Student: The site on this DUF6973 domain-containing protein from Streptomyces mixes hydrophobic helix faces with lysines. How does a minibinder cover the greasy surface while accommodating the positive charges?

The target is: MWHEAVACAKYFYVCLDVAADSVWAAKQAKKTYSNSNKQNAYRHRIWQAIMTWHFGSKIAKAFGDAHEKKHKKSKKKSQREDSRVDFINNKVGRSIGSKITAWTMWGAKDAACKRCKKALKNGKLAMRR

The starting binder is: QLDLDASEEELQWAIDIIRNFLIAVANGEAFDDDEFEVDLSGVTEEELEEIVRKELRAVFGDE

Computed backbone of the complex, before any changes:
């Protein structure tokens, strides 16, 4: 069923790698921040940073946009504002990720975490009010 | 080295990402070309989520 739903045999492992990067981002953000707004902002940024380093901006943007579009059509203003904040954080994350020059996944993840944390400290991460 | 274990919250985050991507590809909303092509004819969003959940649990560990 999964293989039939994804008619891209060469890229089946891309989705698995994306899932691994996504789980990593959630785990790392939870370890780094207890405040839900900071945690959400940081998670989206490191997720998109590592996705961009790993797969390039085109693929990272496709996953990010698809994820955030779910809330963009909500009748609730708070969910539409959440989507806008997440979209902004994804874009900043992709910008950070495009500048990472690490040779290994470990190095790239370390750089993503450090740079996204510095950006949050400097008020560059978008957060809910 | 690789952390294959995921909490339910972490797993759901990944499920949502993959499910929403596949829907966007199937609707022609993700890319201008056919780099990823997905046929979701006759599959509800609930069925798709269960398929993704099942596949990710097989890879990332037990409940």

Tutor: Every structure and outcome here is computed, and none is measured in an assay. We compare each variant with the running best, initially the starting binder.

Student: What does F21V/A30D/E45G do?

Tutor: It underperforms badly in silico, with no reliable pose. Binder F21, on helix 1, had packed against target A62 and F63, loop residue A30 grazed target A62, and E45 on helix 2 paired with target K70. Lost hydrophobic bulk and lost charge pairing could both matter.

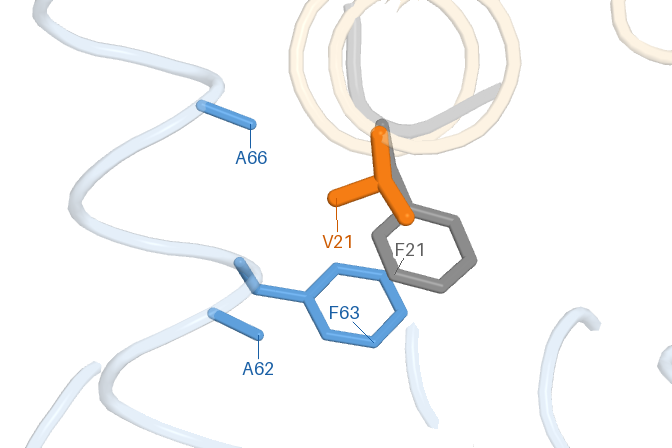
F21V beside target A62, F63 and A66, with the old side chain gray, the new one orange and target residues blue. Throughout, dashed lines are the polar contacts of just the one model drawn; the text follows the consensus of the predictions, so the two can differ.

Student: And A6P/E9D, around the start of helix 1?

Tutor: This pair is expected to help and becomes the running best. Proline keeps the contact with target V23, and aspartate keeps the salt bridge to target K30. Binder S7 and E10 now also engage that lysine, perhaps because the stiffer loop and shorter acid position them better.

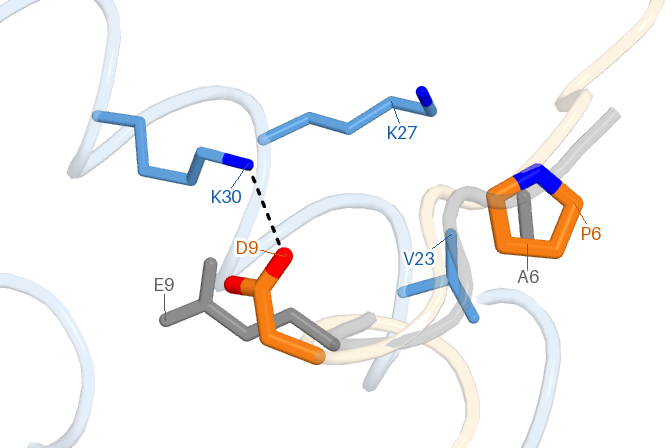
A6P/E9D with target V23, K27 and K30.

Student: What about L4A/F21M?

Tutor: It underperforms in silico, and the pose shifts. Binder loop position 4 trades packing on target A20 for a backbone hydrogen bond to target K27. M21 still reaches target A62 and F63 but loses Y11 and C15, so a flexible chain may fill this space less well than a ring.

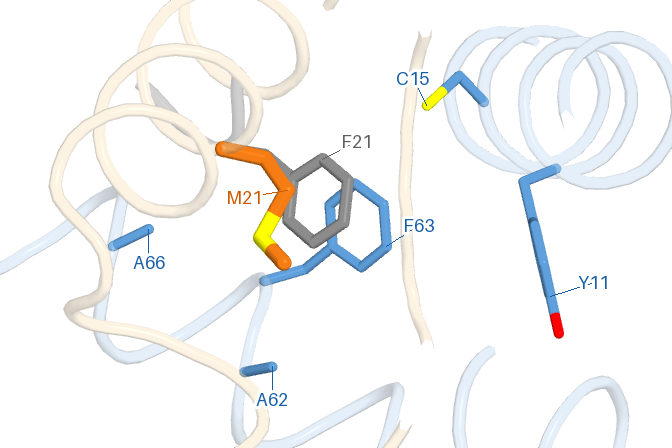
F21M with target Y11, C15, A62, F63 and A66.

Student: How does F21A/F36Y/E45N/L56A fare?

Tutor: It is expected to hurt greatly. In an altered pose, binder A21 retains only target F63, and loop position 36 leaves target K10 and Y11 for K69. On helix 2, N45 loses the bridge to target K70 and A56 loses target A19. Several anchors go together, so none can be singled out.

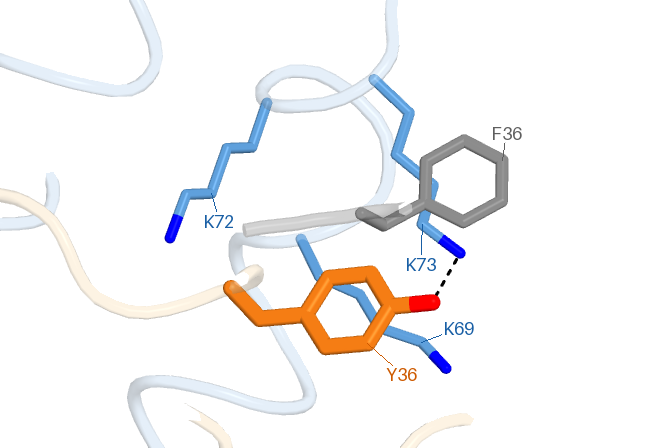
F36Y with target K69, K72 and K73, the old binder overlaid on the new pose.

Student: And N20D/E35L/S41T/E63Q?

Tutor: This variant outperforms the running best in silico and replaces it. On helix 1, D20 keeps asparagine's hydrogen bond to target H67 and adds a salt bridge to target K70, a plausible source of the gain. In the binder's loops, L35 only brushes target Y11 and K58, while T41 and Q63 make no lasting contact.

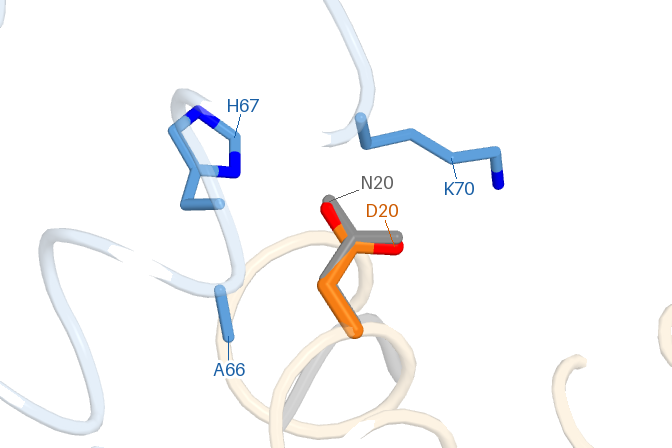
N20D with target A66, H67 and K70.

Student: What happens with F21E/L22R?

Tutor: It underperforms heavily in silico, without a dependable pose. Binder F21 lay against target A62 and F63, and its helix neighbor L22 skimmed target Y11 and C15. Burying charges on that largely nonpolar surface would probably be costly.

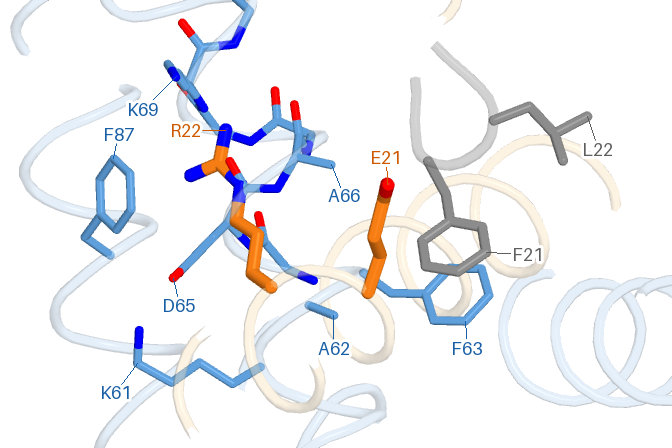
F21E/L22R overlaid on the earlier pose, near target residues including A62, F63, A66 and H67.

Student: And D20K/F21W/E37F?

Tutor: These are expected to hurt severely, and no clear pose emerges. Lysine puts a positive charge where binder D20 paired with target K70, and tryptophan may be too large beside target A62 and F63. Binder loop residue E37 had made a backbone hydrogen bond to target Y11.

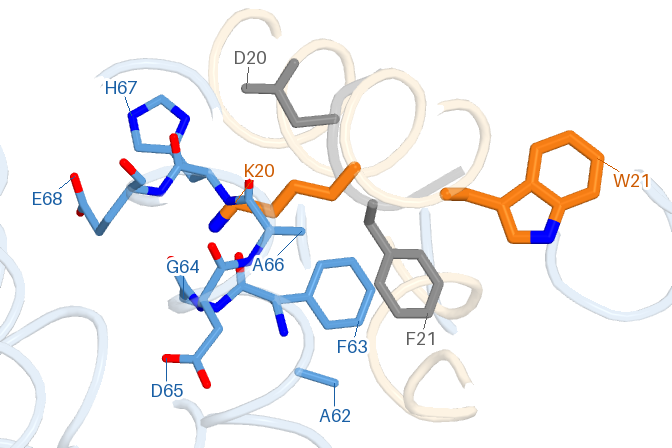
D20K/F21W overlaid on the earlier pose, near target residues including A62, F63, A66 and H67.

Student: What of W13M/I17S/D20P/D33W?

Tutor: In silico it underperforms by far, with no trustworthy pose. On helix 1, W13 had hydrogen-bonded to the backbone of target S22 and packed among A26, R43, H44, W47 and H67, with binder I17 also against W47 and H67. Proline may disrupt that helix, and the acids pairing with target K70 and K58 are removed too.

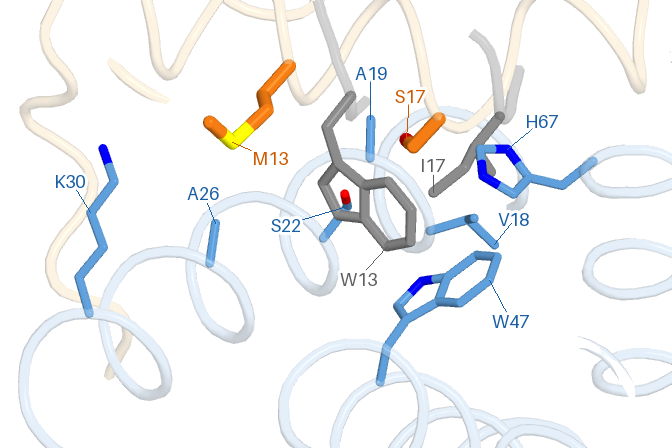
W13M/I17S with target residues including S22, A26, W47 and H67.

Student: How about E10Y/F21Y?

Tutor: The pair is expected to hurt a great deal, leaving the pose uncertain. Tyrosine cannot reproduce the salt bridges from binder E10, on helix 1, to target K27 and K30. At position 21, it may push a hydroxyl into nonpolar packing by target F63.

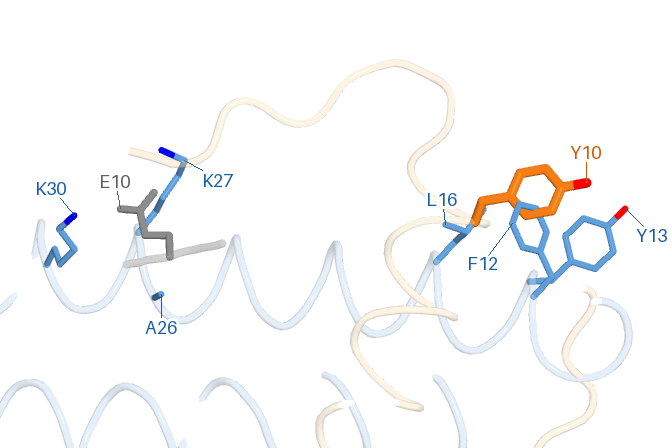
E10Y overlaid on the earlier pose, near target residues including A26, K27 and K30.

Student: And L22M/F31E/D32T?

Tutor: It outperforms in silico and is carried forward. Binder M22 packs against target W2, where leucine only skimmed Y11 and C15. In the loop, E31 largely gives up phenylalanine's contact with target K58 and A62, but T32 gains target I59 and binder F36 gains target V14. The new nonpolar contacts may outweigh the loss.

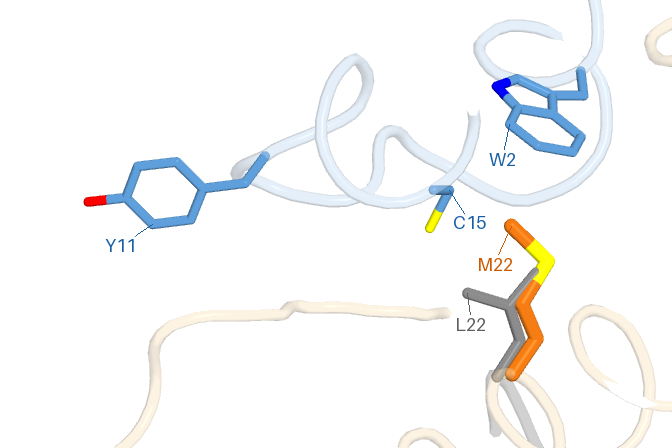
L22M with target W2, Y11 and C15.

Student: What does D3P/K54E change?

Tutor: It performs about the same in silico, so the running best stands. Neither binder position, 3 in the opening loop or 54 on helix 2, holds a steady target contact before or after.

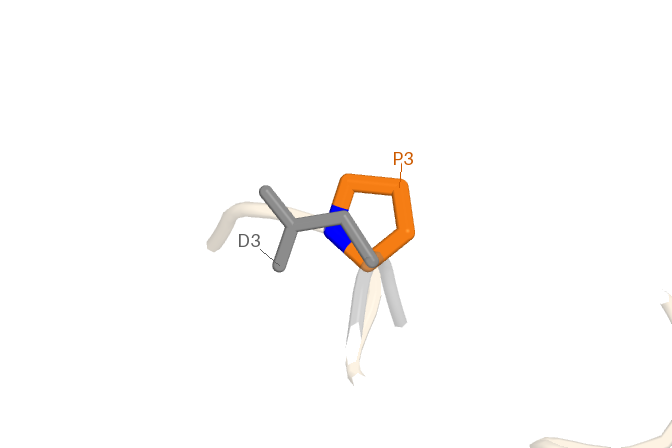
D3P, with no target residue near enough to draw.

Student: And L35K/F36N?

Tutor: This underperforms sharply in silico. Binder loop residue L35 had rested on target Y11 and I59, and F36 on Y11 and V14. In a shifted pose, both replacements merely graze target K10, suggesting that these polar side chains suit the hydrophobic patch poorly.

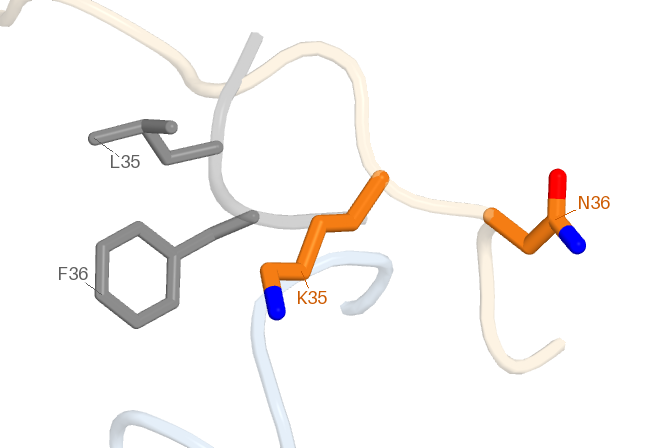
L35K/F36N, the old binder overlaid on the new pose, with no target residue near enough to draw.

Student: What about D3P/F60L/G61N?

Tutor: It is expected to help and becomes the running best. Binder P3 now packs on target A20, V23, W24 and K27, and binder L2 gains target A19. On helix 2, L60 gives up phenylalanine's contacts with target A19, A20 and V23, and N61 makes none. Since D3P brought no gain alongside K54E, the smaller residue 60 may be making room for the opening loop.

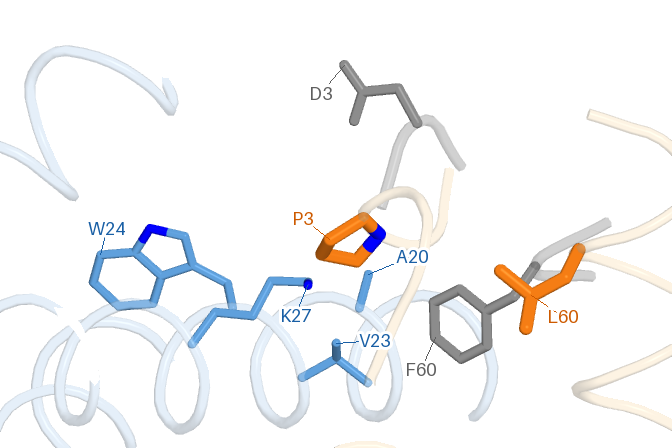
D3P/F60L with target A20, V23, W24 and K27, the old binder overlaid on the new pose.

Student: And I17F/D20Q/F36V?

Tutor: They are expected to hurt considerably, with no settled pose. Phenylalanine may crowd target W47, where binder I17 fitted. Glutamine removes the negative charge near target K70, and valine offers less surface to target Y11 and V14.

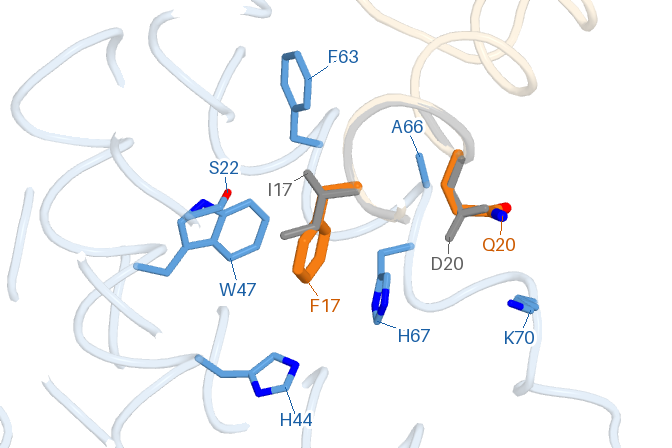
I17F/D20Q with target residues including W47, H67 and K70.

Student: How does P3K/D9E/L35E do?

Tutor: It underperforms by a wide margin in silico. Binder K3 loses all of proline's packing, and E9 only brushes target K30 instead of bridging to it. E35 lies against target Y11, which leucine only grazed. The starting binder also has E9 and E35, so I suspect position 3, though nothing isolates it.

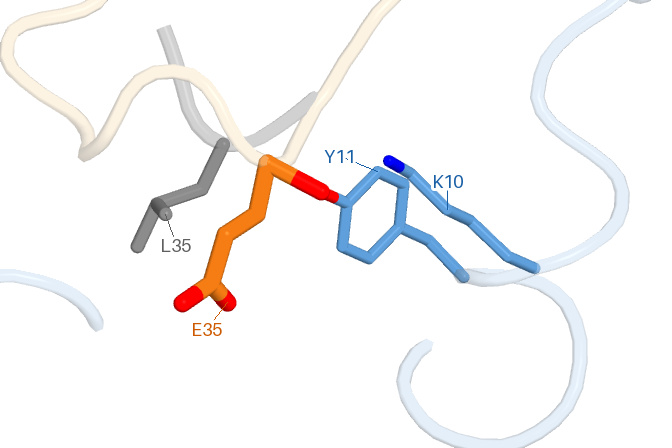
L35E with target K10 and Y11.

Student: And W13Y/M22V/D39T?

Tutor: This is expected to hurt substantially. Binder Y13 keeps target S22, A26 and R43 but loses H44, W47, H67 and the hydrogen bond, suggesting that the larger indole is needed to span the pocket. V22 no longer reaches target W2, while binder loop position 39 stays marginal.

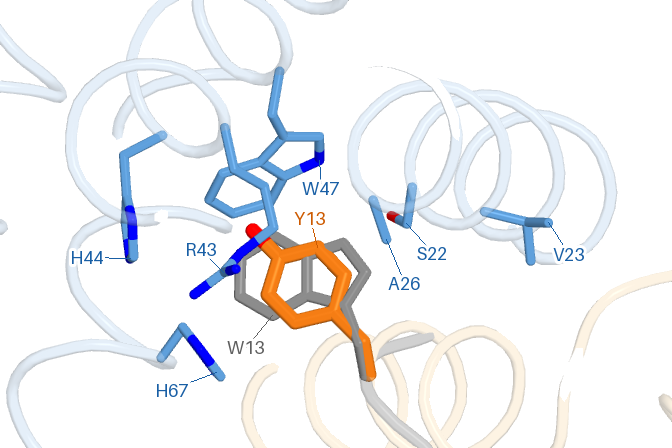
W13Y with target residues including S22, R43, H44, W47 and H67.

Student: What follows from F36L/V38A?

Tutor: The variant underperforms greatly in silico. Binder L36 still meets target Y11 and V14, and A38, in the same loop, keeps target A7 and adds Y11. However, the pose moves, and binder L2 and P3 lose target A20. The local contacts alone do not explain the drop.

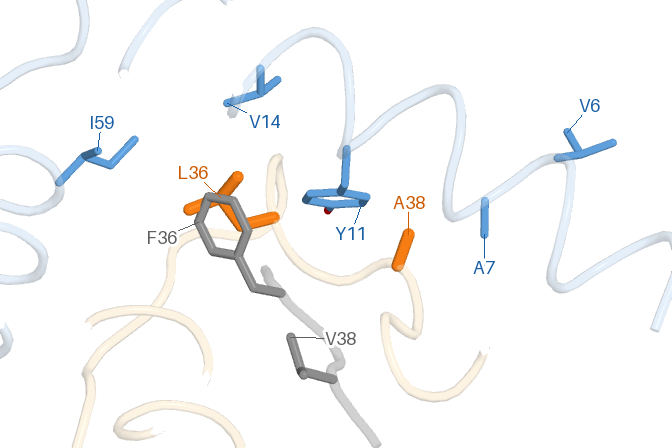
F36L/V38A with target V6, A7, Y11, V14 and I59.

Student: And E10Y/I51V/K54L?

Tutor: These are expected to hurt badly. Binder Y10 still packs on target A26, K27 and K30 but forms no salt bridges, which suggests that the charge matters. On helix 2, V51 loses target A5 and L54 makes no steady contact. The binder's opening loop also loses some packing.

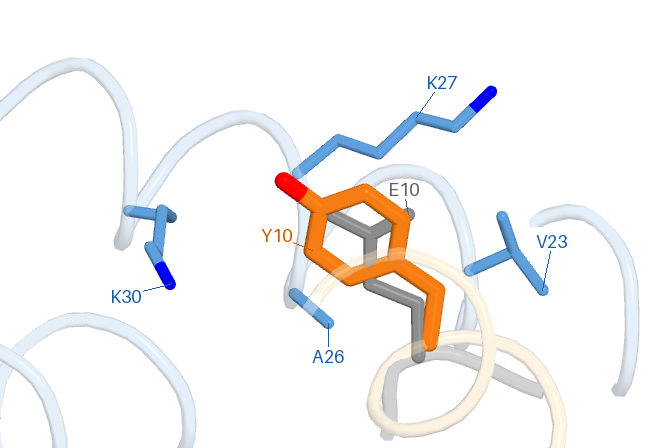
E10Y with target V23, A26, K27 and K30.

Student: What about W13F/I17T/T32D/L35E?

Tutor: In silico it underperforms severely, with no credible pose. Phenylalanine lacks the hydrogen-bond donor that binder W13 offers target S22, and threonine brings polarity against target W47. Acids also replace the binder loop residues beside target I59, so the cause may be shared.

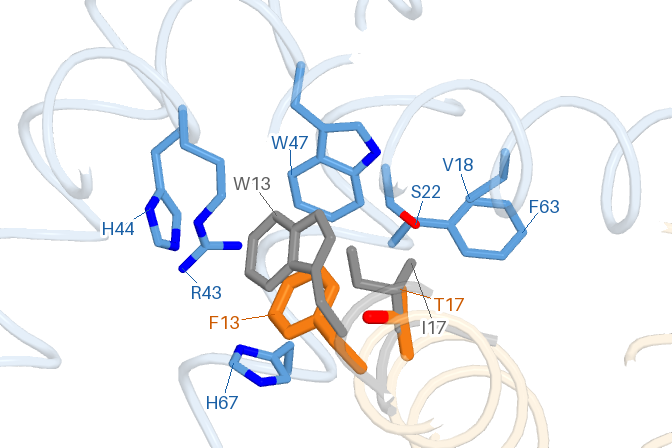
W13F/I17T with target residues including S22, H44, W47 and H67.

Student: Which design comes out best overall?

Tutor: The one combining A6P/E9D, N20D/E35L/S41T/E63Q, L22M/F31E/D32T and D3P/F60L/G61N. It far outperforms the start in silico, with a confidently predicted interface.

Its sequence is: QLPLDPSEDELQWAIDIIRDFMIAVANGEAETDDLFEVDLTGVTEEELEEIVRKELRAVLNDQ

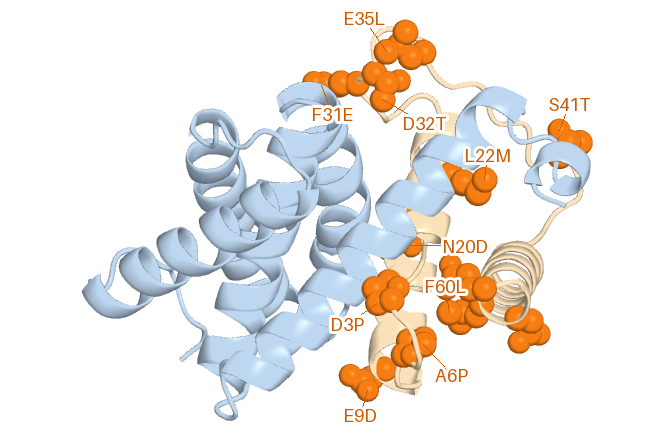
The final complex, with the target pale blue, the binder pale orange and side chains that differ from the start as orange spheres.

Student: So what does this target want from a binder?

Tutor: The predictions favor a hydrophobic core bordered by acids, although replacements came in groups, so individual roles are inferred. Helix 1 carries the core: W13 in the pocket between target S22 and W47, aliphatic I17 against target W47, F21 on target A62 and F63, and M22 reaching target W2. In the loops, they favor F36 on target Y11 and V14, and P3 by target V23 and W24 when paired with L60 and N61. Around that core, binder D9 and E10 meet target K30, E10 also meets K27, D33 meets K58, and D20 and E45 sit by K70.

The predictions argue against resizing the side chains at binder positions 13, 17, 21 and 36, putting charge into the hydrophobic core, and removing the acids that face the target's lysines.